# A nanobody against a Streptomyces AfsR/SARP regulator

The surface this nanobody covers is mostly helical, with a few loop residues alongside, and it mixes charged, polar and hydrophobic side chains. It belongs to an AfsR/SARP family transcriptional regulator from Streptomyces, and the sequence here may be just one domain of that protein.

Target: MGTGGDEAVEFRLLGGVEAVVGGRPLDLGHARQRCVLAALLVQVNRPLPVDQLVHRVWGDHPPRRARDTLYGYLSRLRAALAHGGVGPAIVRRPDGYTLTTDALDVDLHRFRDLVGRARATEEDERAADLFEQAIGLWHGEPFGTLESLWLDTLRPALHHERLAAELDRNDVALRRGRHREQLAELRARAREHPPWTSAWPDI

Starting nanobody: QVQLQESGGGLVQAGGSLRLSCKASGIILKPYEVTWYRQAPGKERELVALIALGDLTTTVDSVKGRFTISRDNVQNTVYLEMNNLKPEDTAVYYCNADLVLSGVEYWGQGTQVTVSS

Backbone model:
Amino acid sequence: MGTGGDEAVEFRLLGGVEAVVGGRPLDLGHARQRCVLAALLVQVNRPLPVDQLVHRVWGDHPPRRARDTLYGYLSRLRAALAHGGVGPAIVRRPDGYTLTTDALDVDLHRFRDLVGRARATEEDERAADLFEQAIGLWHGEPFGTLESLWLDTLRPALHHERLAAELDRNDVALRRGRHREQLAELRARAREHPPWTSAWPDI
Amino acid sequence: QVQLQESGGGLVQAGGSLRLSCKASGIILKPYEVTWYRQAPGKERELVALIALGDLTTTVDSVKGRFTISRDNVQNTVYLEMNNLKPEDTAVYYCNADLVLSGVEYWGQGTQVTVSS
Repeated sequence: MGTGGDEAVEFRLLGGVEAVVGGRPLDLGHARQRCVLAALLVQVNRPLPVDQLVHRVWGDHPPRRARDTLYGYLSRLRAALAHGGVGPAIVRRPDGYTLTTDALDVDLHRFRDLVGRARATEEDERAADLFEQAIGLWHGEPFGTLESLWLDTLRPALHHERLAAELDRNDVALRRGRHREQLAELRARAREHPPWTSAWPDI
Repeated sequence: QVQLQESGGGLVQAGGSLRLSCKASGIILKPYEVTWYRQAPGKERELVALIALGDLTTTVDSVKGRFTISRDNVQNTVYLEMNNLKPEDTAVYYCNADLVLSGVEYWGQGTQVTVSS
């Protein structure tokens, strides 16, 4: 176990489902295990009942012994997170399972935080920076190629949120472009009328 | 103001049927995952049925084949059709609306279902 305990963890959902510590991906196992992780991360820090987790992984077509299979996936995910030396933990509670971590370690939740902050700021340069950071979190199709009917229902909403953020970013860029054009024109006019001899007393 | 209002509960004999309604005001339910929970006296609240985006549904094993959850987006209402009711279905039934991606969550006040032997 290297320095993973001191390094930031990044959970990625805005593309392939991954957990990365210090630039190195953790071994999260096969697709169904990553579906379980995605379901927990979408609602990080909230307990999910076992039957809800079963539904999120398999929809209305669960395998025989779905609960036992799910428990196996949760056990292996817990081990993978512990082996990586990260602080996040899958906690069993009476009302289900919770993945506990700083929500901003999850790219989905960080994207929404950055977009919210970008929309709340009145300074166009700061808003542009925040939108670029938010949009830059996207690295592919949400949840990658994972096959889950439940995850499929979320992808359209996530695409709409991305599009809305891109449109807002573009609006900010247009405002910034117009301001730069206005400043260039004013500076050109000032060079034509030097301050020491003009009715333009930049004084 | 957001409000979820459950209705349709009551007293029914074993083998009977009830239809619970969860009507929302102040929000549009369509993007929400809506879940029916129940809580019997002295027991923990338990999930009964849910309807997710795209009208993907599930019910727990104890009520599978007897209960059906459905959504009417025009009426802004989610229903729980309960057939072949048993005394063990006696509980307060609660509606929960969860805007999964944002973490916004609302609860109704509950409606009593009592199934007599």

All structures and binding changes here come from a computer model's assessment of predicted interfaces, and none is measured. Residues are numbered sequentially along each chain, without an antibody numbering scheme. Every mutation is in the nanobody, and each mutant is compared with the parent, the best design up to that point.

## The CDR loops and the target's His55 patch

Is Pro31Leu + Leu99Gly a good idea or a bad one for binding?

Result: A good idea, as predicted affinity rises. Neither position 31 in CDR1 nor 99 in CDR3 holds a steady target contact, before or after, but the binder's Ala52 now rests against the target's His55. Removing a proline and adding a glycine may let the loops settle differently, though the contacts leave the gain largely unexplained. Both mutations are carried forward.

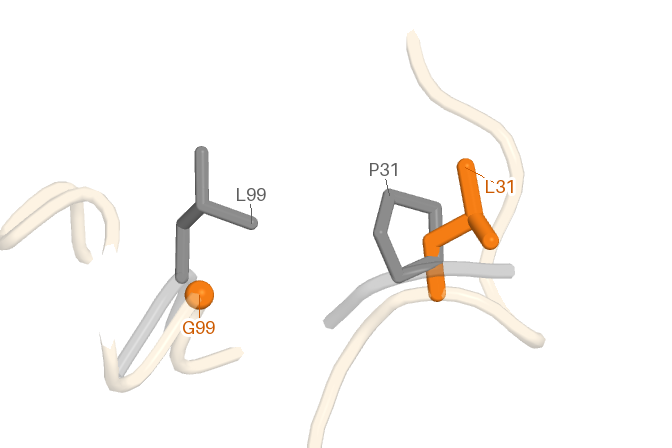
Pro31Leu + Leu99Gly, with old side chains in gray and new ones in orange; target residues, blue in the close-ups, are too distant to appear here. Each close-up shows one of several predicted models, with close polar atoms joined by dashes; the text follows the consensus of the predictions, so the two can differ.

Does Lys30Ala + Thr58Tyr reduce binding?

Result: No, it increases predicted binding. In CDR2, Thr58 lies against the target's His55 alone, whereas Tyr58 also reaches Val54 and Asp51 and hydrogen bonds to the latter. Ala52 loses its His55 contact, and CDR1 position 30 stays clear of the target. The broad ring and its hydroxyl are the likelier source of the gain, but the mutations are not tested separately. Both join the parent.

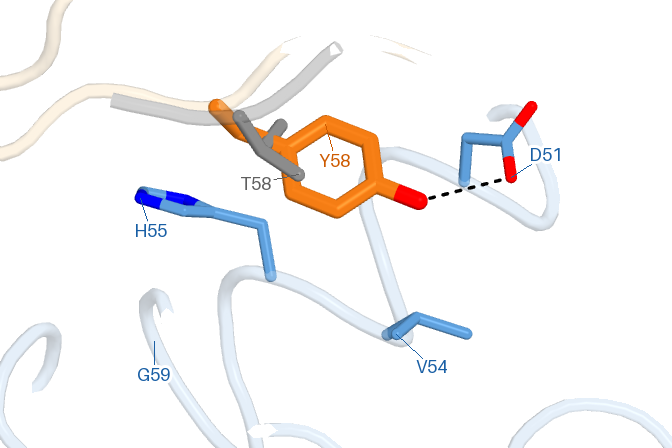
Thr58Tyr with the target's Asp51, Val54 and His55.

Should we worry that Tyr58Glu might wreck binding?

Result: Yes, binding is predicted to worsen sharply. Glutamate keeps the contact with the target's His55 but gives up Val54 and Asp51, hydrogen bond included. Losing the ring and placing a negative charge near an aspartate probably both hurt. Tyr58 stays.

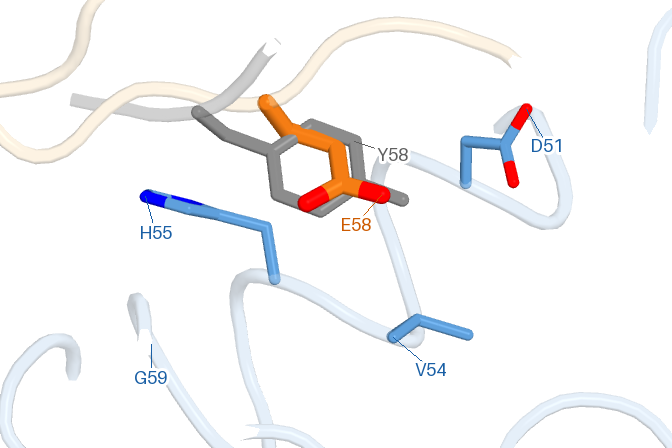
Tyr58Glu beside the target's Asp51, Val54 and His55.

Ala52Ser: good idea or bad?

Result: Good, since modelled affinity goes up. Ala52 in CDR2 only grazes the target's His55 and Trp150, while serine hydrogen bonds to His55. The framework's Leu47 also gains a contact with the target's Pro49. A hydroxyl seems to suit this spot by adding a polar partner with little bulk, and the parent now carries Ser52.

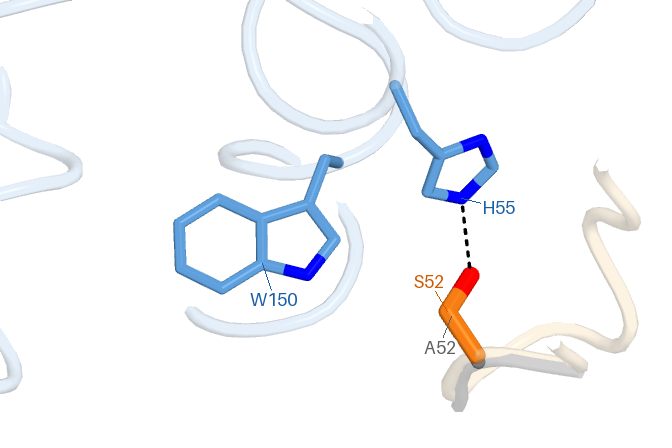
Ala52Ser near the target's His55 and Trp150.

## Around the target's Arg46, Gln52 and Thr153

Does Thr57Tyr + Asp98Tyr weaken binding?

Result: Yes, it greatly reduces predicted binding. Asp98 in CDR3 forms a salt bridge with the target's Arg46 and a hydrogen bond with Gln43, and tyrosine merely leans on those two. In CDR2, Thr57 skims the target's His55 and Asp60, and Tyr57 gains a backbone hydrogen bond to Asp60. Losing the charge pair is the plausible cause, although Tyr57 may share the blame. Neither mutation is kept.

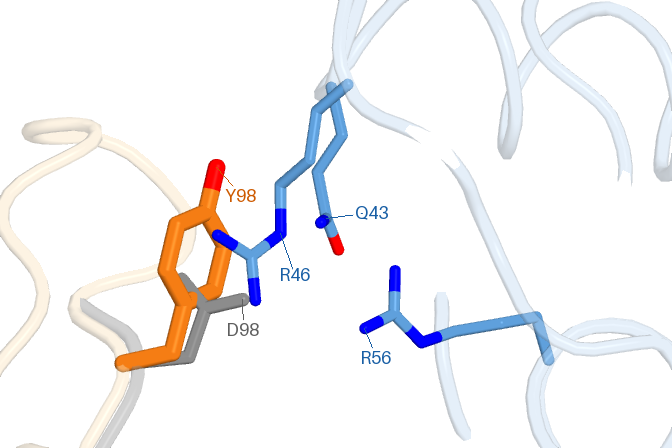
Asp98Tyr with the target's Gln43, Arg46 and Arg56.

Is there reason to fear for binding with Thr35Ile + Ser102Ala?

Result: No, the prediction leaves binding about where it is. Position 35 in CDR1 brushes the target's Gln52, and 102 in CDR3 brushes Arg112, with or without their hydroxyls. The binder's Asp98 gains a salt bridge to the target's Arg56, and Tyr58 touches Val54, a contact that comes and goes between models. Neither brings a clear benefit, and the parent stands.

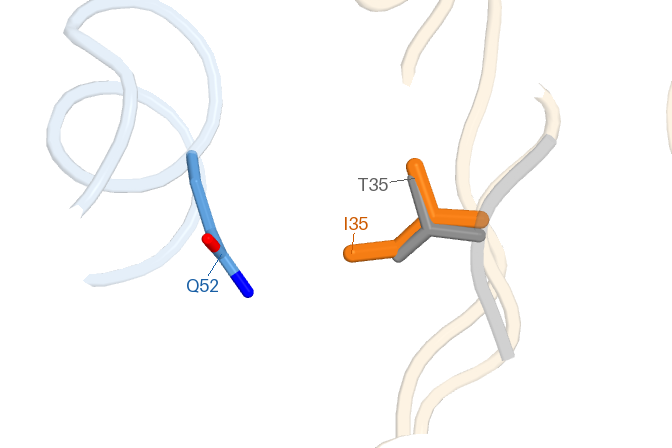
Thr35Ile next to the target's Gln52.

Is Leu53Ser + Tyr58His a good move or a bad one?

Result: Neither, really, as predicted binding holds steady. His58 reproduces tyrosine's hydrogen bond to the target's Asp51 and its packing against Asp51 and His55, suggesting that another ring with a hydrogen bond donor can serve. Shrinking Leu53 in CDR2 loosens its contact with the target's Thr153. The binder's Ser52 also loses its hydrogen bond, so that bond appears dispensable in this mutant. The parent is unchanged.

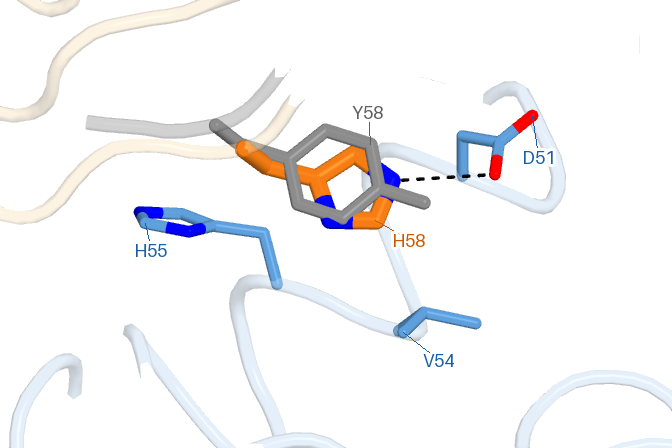
Tyr58His with the target's Asp51, Val54 and His55.

Does Thr35Gly + Leu50Phe lower binding?

Result: Yes, computed binding falls a long way. Gly35 gives up threonine's faint contact with the target's Gln52, while Phe50 in CDR2 sits against Gln52 and His55 just as leucine does. Nearby, the binder's Ser52 loses its bond to His55 and Leu53 comes away from Thr153. Those losses resemble what the previous mutant tolerates, so they hardly explain the drop. The larger ring may crowd the interface, or glycine may loosen its strand. Both are discarded.

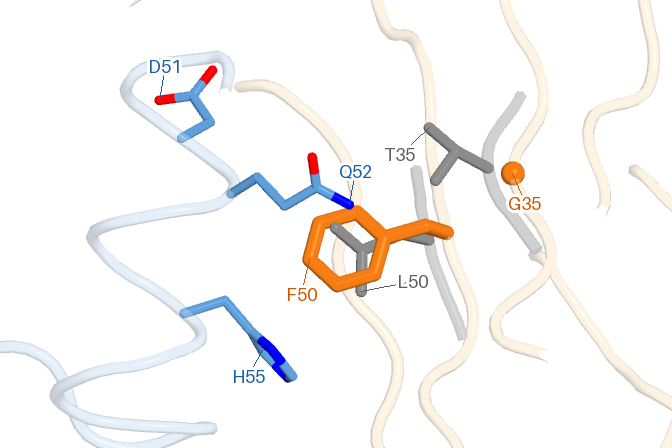
Leu50Phe + Thr35Gly near the target's Asp51, Gln52 and His55.

Should Leu53Met + Gly103Ser make us nervous about binding?

Result: No, it seems to leave predicted binding alone. Leu53 nestles against the target's Thr153, while methionine only grazes Thr153 and Leu154. In CDR3, Ser103 loses glycine's slight contact with the target's Arg46. With both serine and methionine tolerated at 53, close packing there looks optional. Neither mutation is adopted.

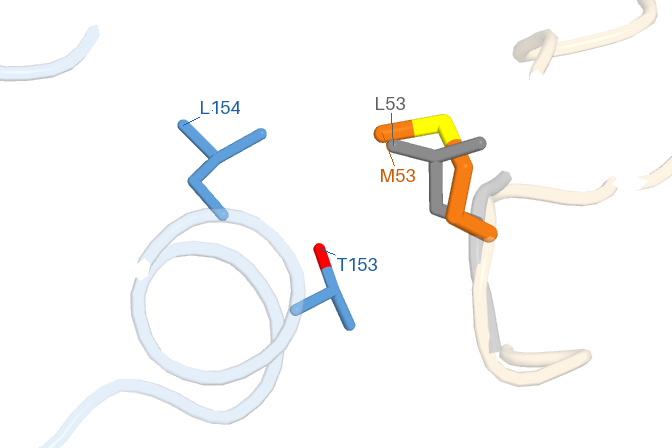
Leu53Met beside the target's Thr153 and Leu154.

## CDR3 and the target's Arg112 and Leu154

Ser102Gly: a good or a bad idea?

Result: Neither, for modelled binding barely moves. Glycine, like serine and alanine, makes only glancing contact with the target's Arg112, so this side chain probably contributes little. The parent keeps Ser102.

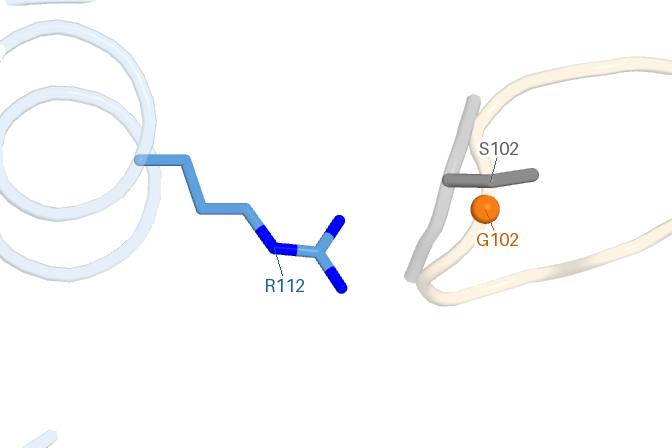
Ser102Gly near the target's Arg112.

Does Leu101Gly + Glu105Asp reduce binding?

Result: Yes, the predicted loss is large. Leu101 in CDR3 lies against the target's Leu154 and Leu158 while its backbone hydrogen bonds to Arg112. Glycine keeps that bond and adds one to the target's His109, but has no side chain to cover the leucines. Asp105, also in CDR3, preserves glutamate's salt bridge to the target's Arg46.

Elsewhere, the binder's Val100 gains a backbone bond to Arg112 and Leu56 meets His55, while the Leu47 contact with Pro49 and the Tyr58 bond to Asp51 disappear. The likeliest reading is that extra backbone bonds cannot replace hydrophobic packing, though the pair is not separated. The parent stays.

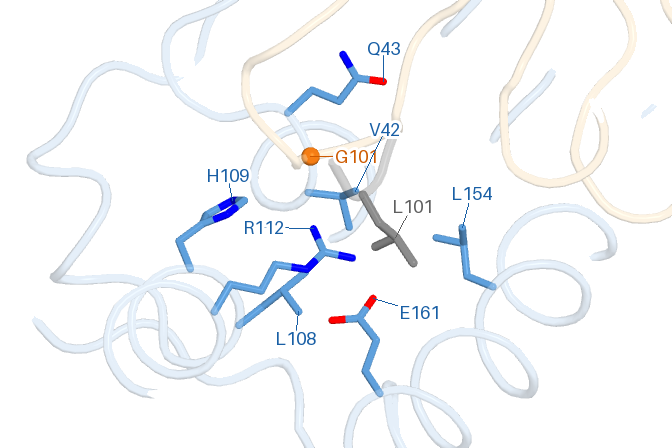
Leu101Gly among target residues including His109, Arg112 and Leu154.

Is Val100Pro + Leu101Trp a threat to binding?

Result: Yes, binding is expected to be far worse. In the parent, Val100 fits against the target's Gln43, Trp150 and Leu154, and Leu101 covers Leu154 and Leu158. The mutant has no reliable predicted pose, so its contacts cannot be read. Proline may distort CDR3, or tryptophan may be too large for the space. Neither is retained.

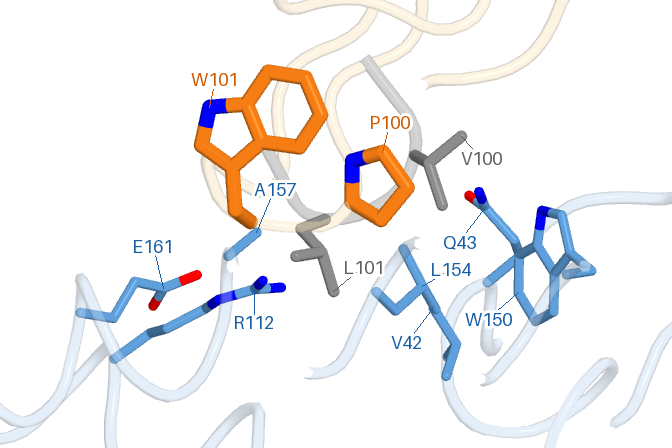
Val100Pro + Leu101Trp with target residues including Gln43, Arg112, Trp150 and Leu154.

Is Tyr58Ser + Leu101Asp good or bad for binding?

Result: Bad, with a steep drop in predicted binding. The model cannot place this mutant with confidence. Serine removes the ring that meets the target's Asp51 and His55, and aspartate puts a charge where leucine meets the hydrophobic Leu154 and Leu158. Either could be enough, and the parent keeps both residues.

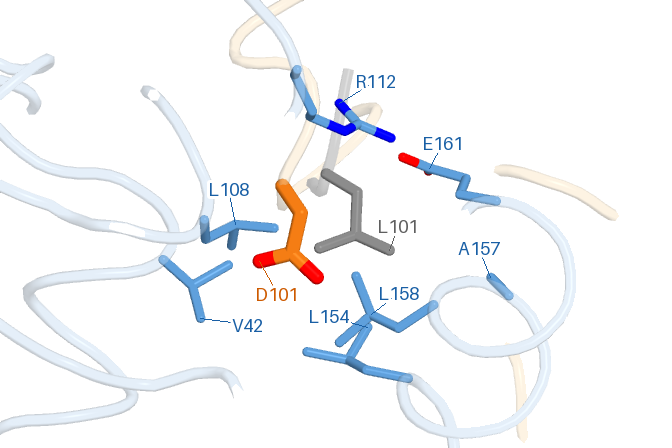
Leu101Asp, with the mutant laid onto the parent's pose, near the target's Arg112, Leu154 and Leu158.

## Beside the target's Arg46 and His55

Does Glu105Trp cut binding?

Result: No, predicted binding holds. Glutamate's salt bridge with the target's Arg46 gives way to tryptophan packing against the same residue. An aromatic face can pair well with arginine and may compensate, or the bridge may matter little while the binder's Asp98 is there. Glu105 remains.

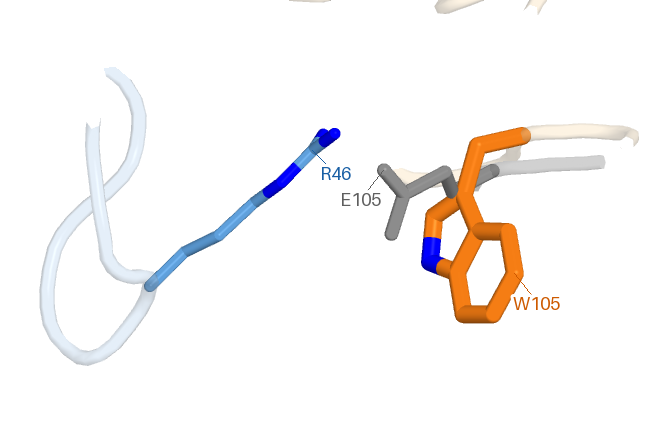
Glu105Trp against the target's Arg46.

Should we be concerned about what Ser52Arg does to binding?

Result: Yes, it is predicted to weaken binding severely. Serine hydrogen bonds to the target's His55, whereas the arginine mutant yields no dependable pose. Since alanine lacks that bond and still binds in the model, arginine's bulk or charge is the more probable problem. Ser52 stays.

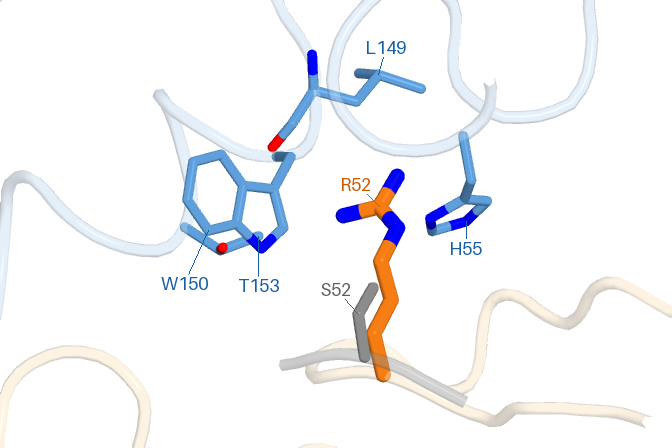
Ser52Arg near the target's His55, Leu149, Trp150 and Thr153.

Gly103Thr: good idea or bad idea?

Result: Neither, as computed binding is about the same. Threonine skims the target's Arg46 just as glycine does, suggesting room for a small side chain but little to gain from one. The parent is retained.

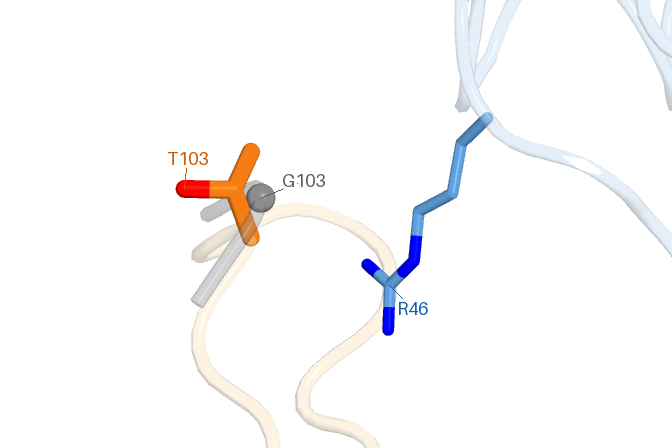
Gly103Thr beside the target's Arg46.

## The whole interface

The best design is the parent formed by Ala52Ser, carrying Lys30Ala + Pro31Leu + Ala52Ser + Thr58Tyr + Leu99Gly. It is predicted to bind far better than the starting nanobody, and its modelled interface is confident.

Final nanobody: QVQLQESGGGLVQAGGSLRLSCKASGIILALYEVTWYRQAPGKERELVALISLGDLTYTVDSVKGRFTISRDNVQNTVYLEMNNLKPEDTAVYYCNADGVLSGVEYWGQGTQVTVSS

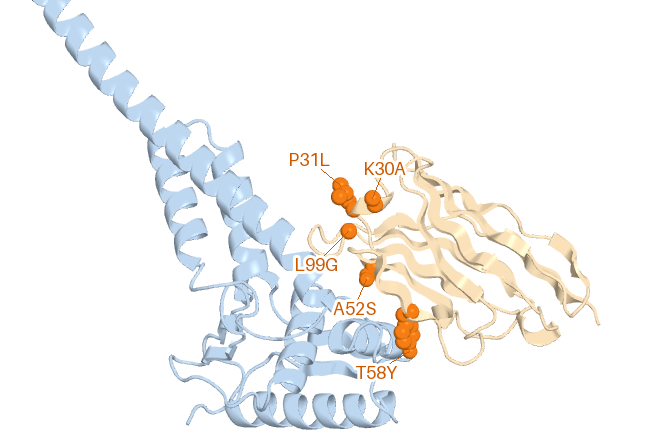
The final complex, with the target in pale blue, the nanobody in pale orange and side chains that differ from the start as orange spheres.

At the target's Asp51 and His55, the predictions favor a hydrogen-bonding ring at binder position 58, tyrosine or apparently histidine, with a small serine at 52. At the target's Trp150, Leu154 and Leu158, they favor the moderate hydrophobic side chains of Val100 and Leu101. At Gln43 and Arg46, they favor the acidic Asp98. The evidence for these last three positions comes only from paired mutations. The binder's Glu33 bonds to the target's Gln52, Trp150 and Arg56 in both the starting and final models, but is never varied.

Binder positions 53, 102, 103 and 105 tolerate the replacements tried, and the retained changes at 30, 31 and 99 make no steady target contact. The predictions argue most directly against glutamate at 58 and arginine at 52. With less certainty, they also discourage removing the charge at 98, combining Phe50 with Gly35, and making position 101 tiny, bulky or charged.